Designing a small binder for a NUDIX pyrophosphatase

This site on a NUDIX pyrophosphatase poses a mixed chemical problem. An exposed strand edge offers backbone hydrogen bonds, aromatic rings lie alongside it, and neighbouring helices carry both positive and negative charges. A binder has to cover the oily parts while giving the polar groups partners worth giving up water for.

Target sequence: MDRIRKVQVVVYTMIKEPQFLVLRRIPSKGSIWQNVTGAIEDGETLENAAYRELEEETGIGRDKILEFGQLFSFEYRDARDMEVEETVFFAKIKEGTPVDITKNVYPEHETFKWCSDREAIELMKWKTNSRAIEAVMENLKK

Starting binder, 68 residues: MEVRLRKTPSGNLIITLPDDVDADSDGFSVDVAYDKKDGEFDLIIRVRGRIYPFSVEPWMGDVIIRFP

Co-folded model of the target and the binder:
């Protein structure tokens, strides 16, 4: 039985209101908007995978992260009989941190946007991404 | 802690909690709505003072959610 193990990172900064970093995949990948995401490599901890994917996809290093944590994880079997396991993190970054989506040797994304939670949710293709943003927002309101 | 979610052939959602879900006054609750248009169950899970929106999509089978 095949298994996909991946991480998702909800990236935000605080500029009066939370602003979320969302990425649009290249046209050959459907031009969909998503959070930072990627597969966990062999021997890699979940946290290290999240940090690595964040830096690879956005150029944002650990020195720019003010808060980092795991929100939750989930697993399910999809219609292809593939077991999917996903761990969802948040990363609060310093205001004004530059984004560089050109660091990956094989670029996955063509552009990015800083947007409100509402804009991000409207852009997102997958509920697994928009629900993660909502989770961050609900926990910020506390 | 984990929550298990299973869709039945009749279209119901079974939510299974671990035996010890309330051991530490976790404040656990689940609000569930069925979105008939999209064929999904929309959940708001509250545990340990945190709120976790989650959707069981039509293409998902059984789901296990784990909270840190």
């Amino acid at each position: 039985m095949d298994r996909i193990r991946k991480v998702q990172v909800v990236v935000y900064t605080m500029i009066k209101e939370p602003q979320f970093l969302v990425l649009r995949r290249i046209p050959s990948k459907g031009s969909i908007w998503q959070n930072v995401t990627g597969a966990i490599e062999d021997g890699e901890t979940l946290e290290n995978a999240a940090y690595r994917e964040l830096e690879e996809e956005t150029g944002i290093g650990r020195d720019k992260i003010l808060e980092f944590g795991q929100l939750f994880s989930f697993e399910y079997r999809d219609a292809r009989d593939m077991e999917v396991e996903e761990t969802v993190f948040f990363a609060k970054i310093k205001e004004g941190t530059p984004v560089d989506i050109t660091k990956n040797v094989y670029p996955e994304h063509e552009t990015f946007k800083w947007c409100s939670d509402r804009e991000a949710i409207e852009l997102m293709k997958w509920k697994t991404n928009s629900r993660a943003i909502e989770a961050v927002m609900e926990n910020l309101k506390k | 802690m984990e929550v298990r979610l299973r869709k039945t052939p009749s279209g119901n959602l079974i939510i299974t909690l671990p035996d010890d879900v309330d051991a530490d006054s976790d404040g656990f609750s689940v609000d569930v709505a069925y979105d008939k248009k999209d064929g999904e169950f929309d959940l708001i899970i509250r545990v340990r003072g945190r709120i976790y929106p989650f959707s069981v999509e039509p293409w998902m089978g059984d789901v296990i959610i784990r909270f840190p």

The binder sets its sixth strand against target residues S73 to E75, while its fourth and fifth strands face the helices. All structures and binding outcomes here are computer predictions, not measurements. Each candidate carries mutations in the binder and is compared with the template, the best design up to that point.

1. Could you help me understand how Y52->A affects the binder's recognition of the target? Prediction: Recognition suffers greatly. Y52, on the fifth strand, rests against target L71 and F72. Alanine leaves only a methyl group in place of the ring, and the candidate has no reliable bound arrangement.

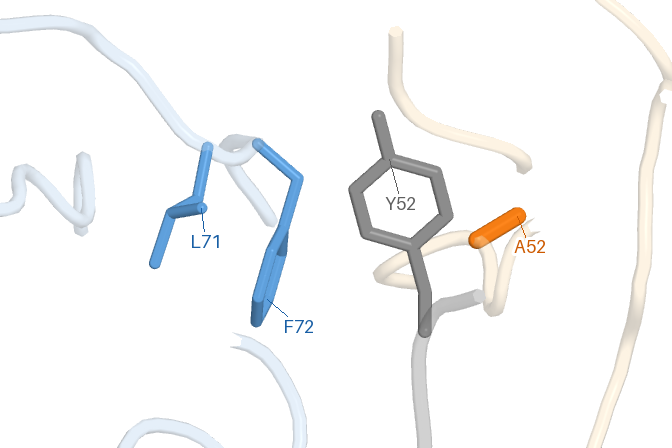
Y52->A overlaid on the template's pose near L71 and F72, with the old side chain gray, the new one orange and target residues blue. Throughout, dashed lines are the polar contacts of just the one model drawn; the description keeps to bonds found in a majority of the models.

2. Would R50->H likely compromise the binder's hold on the target? Prediction: Unlikely; the hold probably stays about the same. On the fifth strand, arginine leans on target N139, whereas histidine hydrogen-bonds to N139 and K142. Binder F67 loses contact with target F72, perhaps offsetting any gain. The template keeps R50.

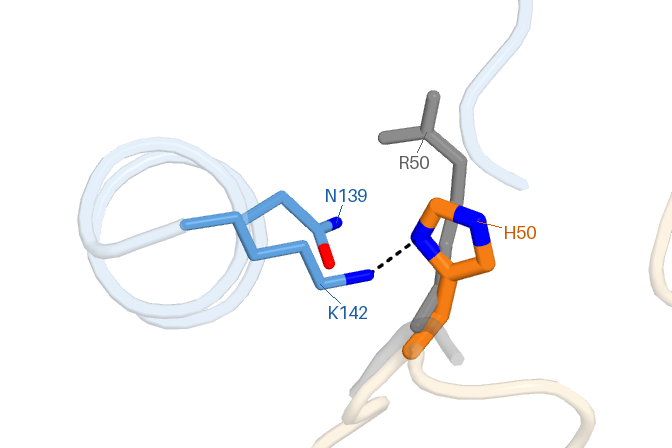
R50->H beside target N139 and K142.

3. Does S55->Y improve binding, or is it a liability? Prediction: It's a major liability. This small fifth-strand serine tucks against target K127 and hydrogen-bonds to R131. No dependable complex emerges with tyrosine, whose ring is probably too bulky for the space.

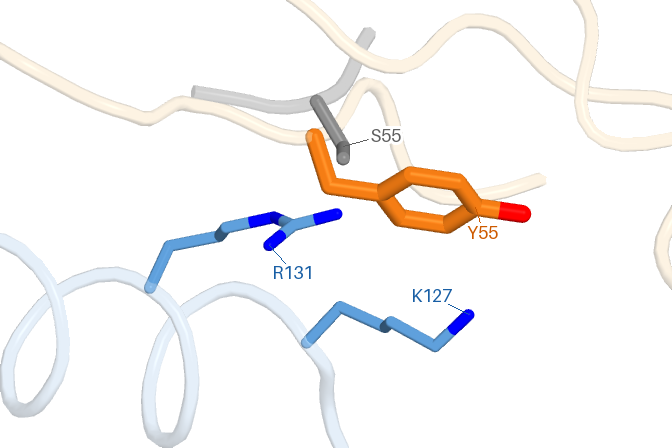
S55->Y beside target K127 and R131.

4. What does M60->E do to recognition of the target? Prediction: Recognition suffers badly. M60 lies in the loop before the sixth strand and covers target Y76. Glutamate leaves the binder's placement uncertain, plausibly because a charged group that favors water replaces an oily partner for the ring.

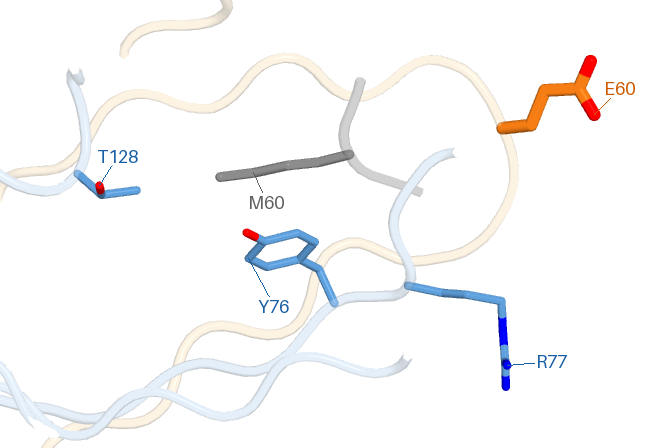
M60->E overlaid on the template's pose near target Y76, R77 and T128.

5. Would I44->E likely compromise the binder's hold? Prediction: Unlikely; the hold would probably tighten. Neither side chain at this fourth-strand position touches the target consistently. Elsewhere, binder E40 loses its salt bridge to target R131, and binder F67 leaves target F72. The contacts do not explain the gain, though extra negative charge may suit the target's nearby basic residues. This candidate becomes the template.

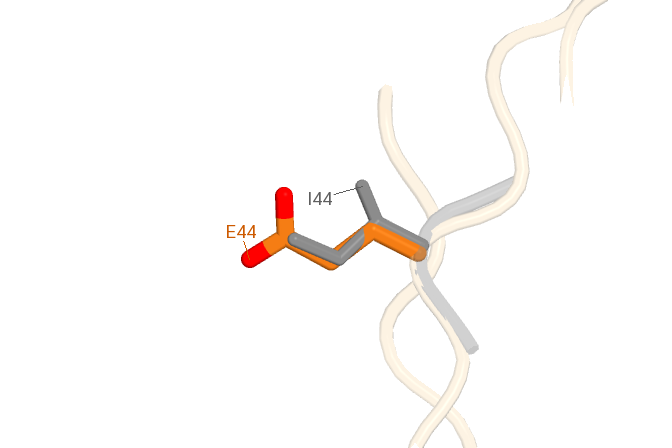
I44->E, with no target residue close enough to be drawn.

6. Does Y52->V help binding, or is it a liability? Prediction: It's a serious liability. In the current template, Y52 lies against target F72. Valine is hydrophobic and suits strands, but it yields no convincing complex, perhaps because it lacks the ring's reach.

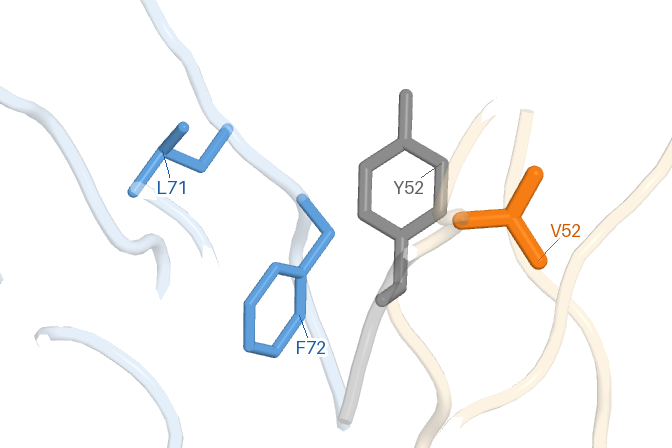
Y52->V overlaid on the template's pose near target L71 and F72.

7. How does Y52->S affect recognition of the target? Prediction: Recognition falls sharply. Serine retains a hydroxyl but discards the ring that meets target F72, and the binder finds no well-defined position. A hydroxyl this close to the backbone seems no substitute for tyrosine.

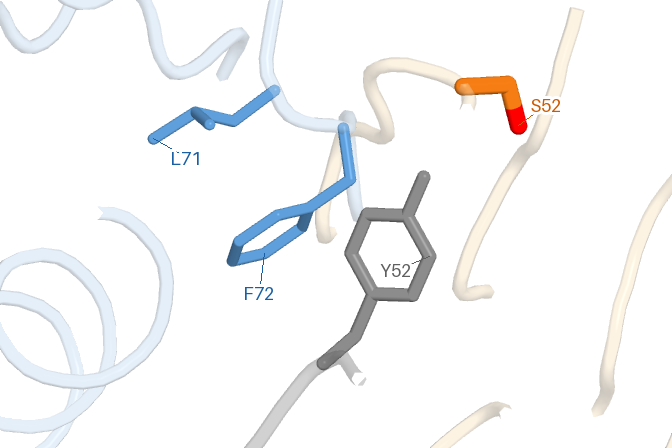
Y52->S overlaid on the template's pose near target L71 and F72.

8. Is F54->M likely to compromise the binder's hold? Prediction: Yes, and severely. F54 projects from the fifth strand onto target F72 and F74, forming an aromatic cluster. Methionine is similarly oily but flexible, and no trustworthy complex results, suggesting that the flat, rigid ring matters.

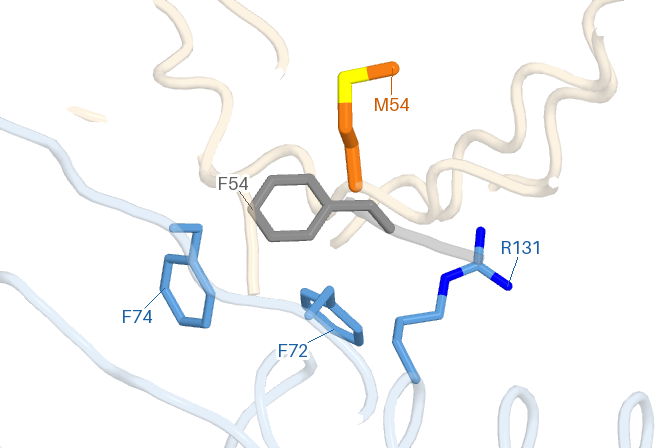
F54->M overlaid on the template's pose near target F72, F74 and R131.

9. Is F54->V an improvement or a liability for binding? Prediction: It's a large liability. Valine is probably too short to span target F72 and F74 as phenylalanine does, and the bound arrangement is again uncertain. As with methionine, hydrophobicity alone appears insufficient.

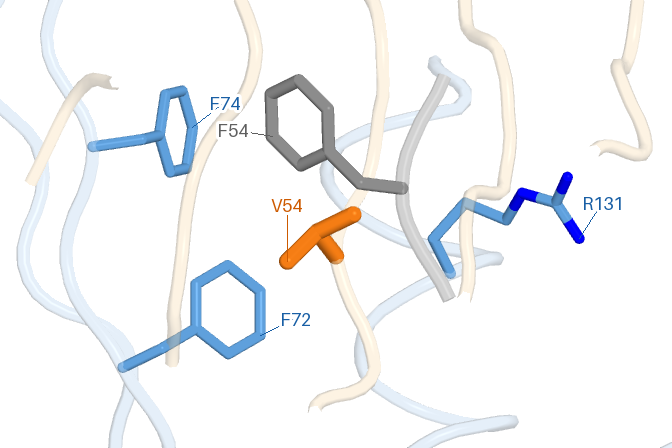
F54->V overlaid on the template's pose near target F72, F74 and R131.

10. Could you explain the effect of D62->W on recognition? Prediction: Recognition suffers greatly. This loop aspartate only grazes target E75, Y76 and R77, yet tryptophan prevents a reliable fit. The old contacts say little about why; the large ring may crowd the strand edge or distort the loop.

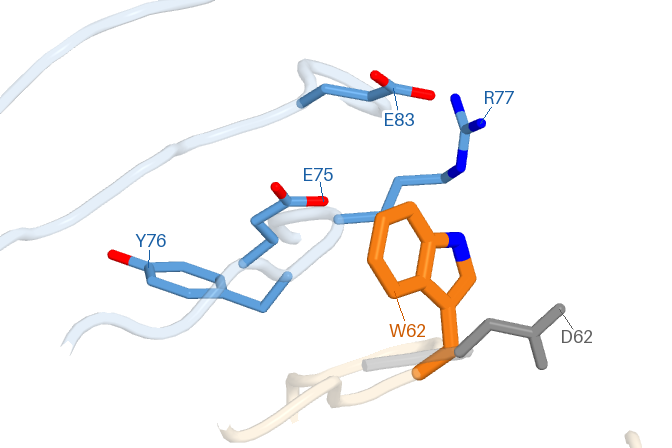
D62->W near target E75, Y76, R77 and E83.

11. Would Y52->L likely loosen the binder's hold? Prediction: Yes, likely by a great deal. Leucine offers target F72 more hydrocarbon than alanine, valine or serine does, but it too gives no credible complex. All these replacements lack the ring, which may serve the interface, the binder's own fold, or both.

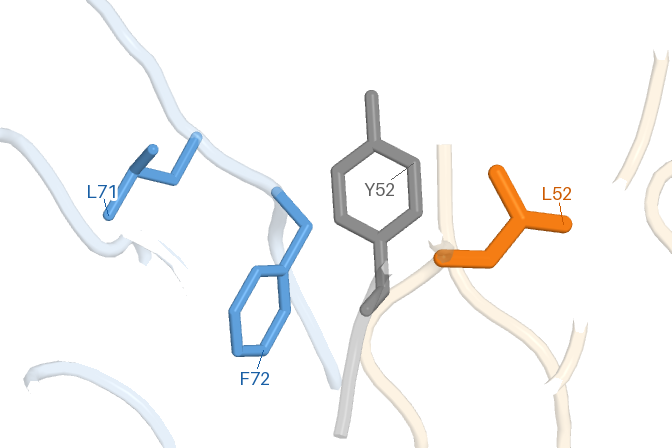
Y52->L overlaid on the template's pose near target L71 and F72.

12. Does P68->Y improve binding, or does it get in the way? Prediction: It's a major liability. The binder's last residue, P68, sits against target L71. With tyrosine, the binder's location becomes unclear, possibly because the end of the sixth strand needs a compact, rigid residue.

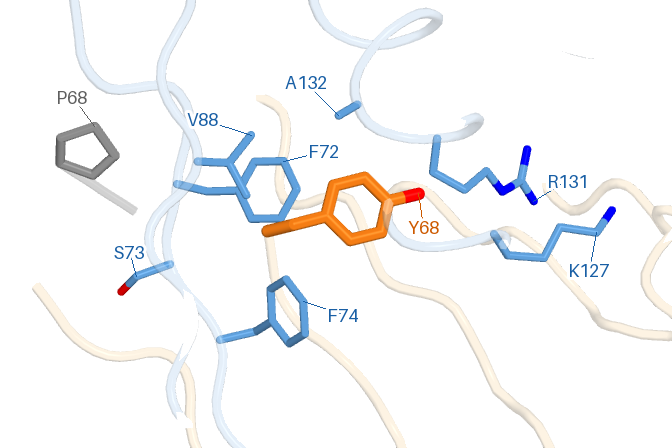
P68->Y overlaid on the template's pose near target F72, S73, F74, V88, K127, R131 and A132.

13. What effect does G61->E have on recognition of the target? Prediction: Recognition improves. This loop glycine makes a backbone hydrogen bond with target R77. Glutamate keeps that bond and lays its side chain against the arginine, while binder D62 gains a salt bridge to it. An acidic loop seems to complement this positive residue. The mutation joins the template.

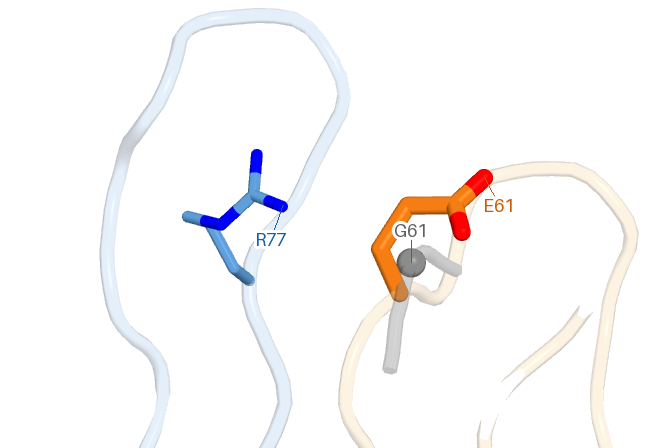
G61->E beside target R77.

14. Would D62->E likely compromise the binder's hold? Prediction: Yes, it would probably weaken. Glutamate preserves the salt bridge to target R77 and adds packing and a backbone hydrogen bond there. Binder E61 also reaches target D78 and A79, and binder V63 meets target Y76. These added contacts do not account for the decline, though the shorter aspartate may shape the loop better. D62 stays.

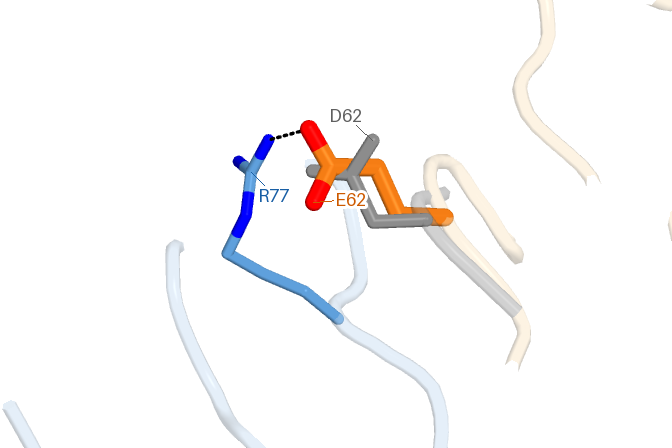
D62->E beside target R77.

15. Does E61->K + R66->M improve binding, or is the pair a liability? Prediction: It's a liability. Lysine bridges to target D81 but puts positive charge beside R77. On the sixth strand, methionine packs against target S73 but gives up arginine's salt bridge to E75, and binder I64 stops packing on E75 as well. Both positions keep their backbone hydrogen bonds. Poorer charge matching is a plausible cause, but neither mutation can be singled out.

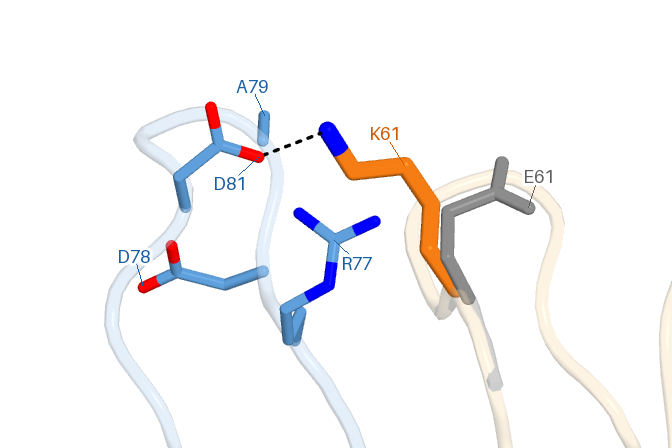
E61->K near target R77, D78, A79 and D81.

16. How does I51->V change recognition of the target? Prediction: Recognition looks essentially the same. Both branched side chains reach from the fifth strand to target E138, so isoleucine's extra carbon appears dispensable. The template retains I51.

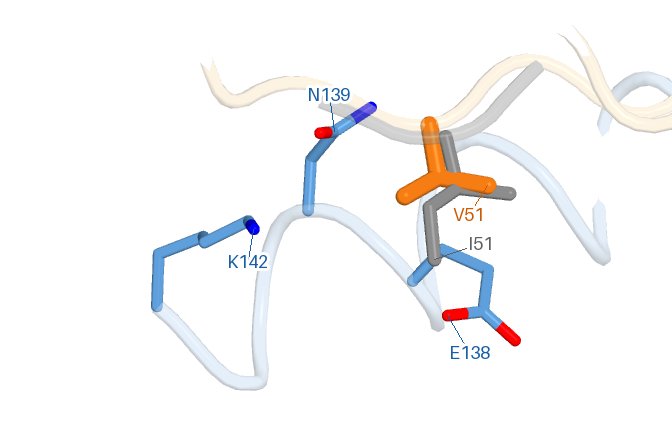
I51->V near target E138, N139 and K142.

17. Is E40->S + I65->L likely to compromise the binder's hold? Prediction: Unlikely; the hold would probably tighten. On the fourth strand, serine hydrogen-bonds to target K127, replacing glutamate's packing and salt bridge. Binder D35 and D42 now pair with that lysine, D42 leaving target R131, which gains a hydrogen bond to the backbone of binder L43. On the sixth strand, leucine settles against target F72, which isoleucine only skimmed. Meanwhile, binder Y52 and P68 lose contact with target F72 and L71, respectively. Either mutation or both could drive the gain, and both enter the template.

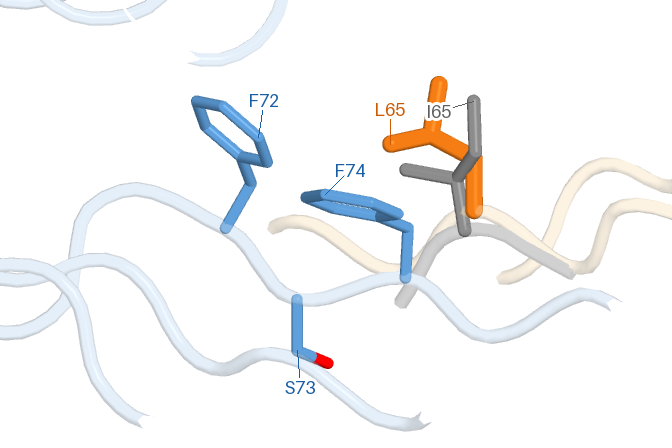
I65->L near target F72, S73 and F74.

18. Does R50->L + W59->Y improve binding, or is it a liability? Prediction: Neither; it's about neutral. Leucine still touches target K142 and removes arginine's like-charge pairing with it. In the loop, tyrosine covers target Y76 and W126 as tryptophan does. Both mutations may be tolerated, or their effects may cancel. The template is unchanged.

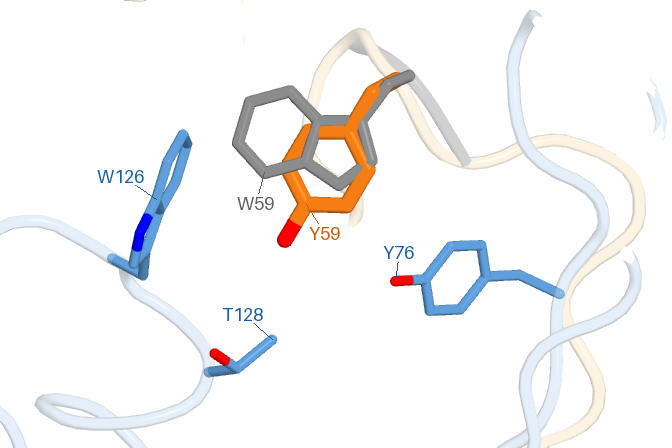
W59->Y near target Y76, W126 and T128.

19. Could you help me understand what W59->A + L65->I does to recognition? Prediction: Recognition suffers. Alanine gives up target Y76 and W126 and only brushes R77, D78 and A79, while isoleucine draws back from target F72. Binder E44 also approaches the like-charged target E138. New packing of binder P53 on target R131 and binder P68 on target L71 apparently fails to compensate. Lost aromatic coverage is a likely cause, though each mutation's share is unknown.

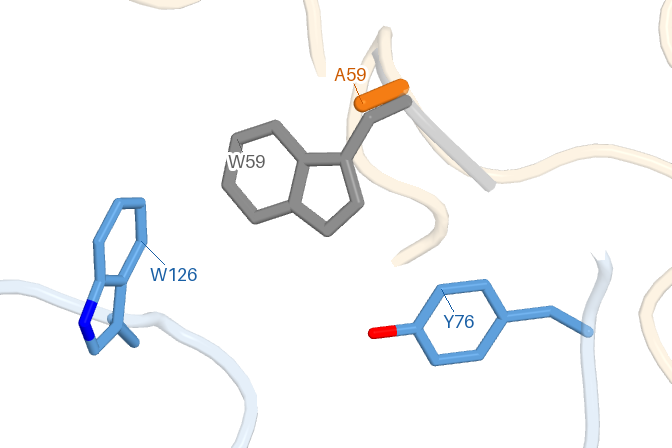
W59->A near target Y76 and W126.

The best design is candidate 17, carrying E40->S + I44->E + G61->E + I65->L. It is predicted to bind far better than the starting binder, with a confidently modelled interface.

Final sequence: MEVRLRKTPSGNLIITLPDDVDADSDGFSVDVAYDKKDGSFDLEIRVRGRIYPFSVEPWMEDVILRFP

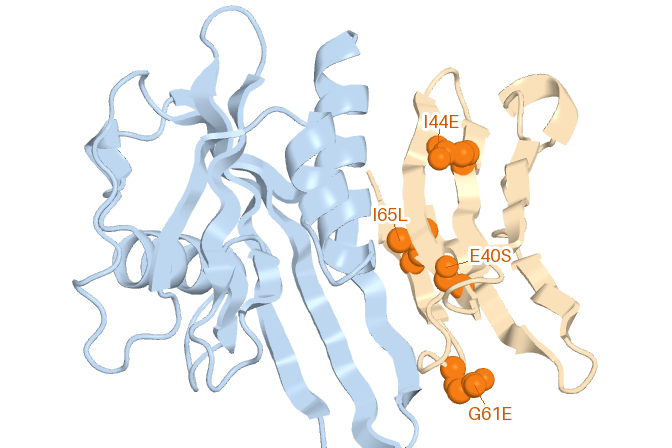
The final complex, with the target pale blue, the binder pale orange and side chains that differ from the start as orange spheres.

The predictions favor a binder that pairs with the target's strand edge, through the backbones of E61, I64 and R66, and covers the aromatic residues beside it. Binder F54 and L65 meet target F72, with F54 also reaching F74. Binder M60 and a ring at 59, tryptophan or possibly tyrosine, cover target Y76. Tyrosine is also favored at binder position 52, although its direct contact is absent from the final model.

Around this core, the predictions favor complementary polar groups. Binder D35, D38, S40 and D42 surround target K127, and binder E44 and S55 engage target R131 in the final complex. Binder E61 and D62 meet target R77, while binder R66 pairs with target E75. Binder positions 50 and 51 allow some variation.

The changes to avoid, on these predictions, are removing the ring at binder position 52 or 54, putting an acid at 60, placing large rings at 55, 62 or 68, and lengthening D62, even when that adds contacts.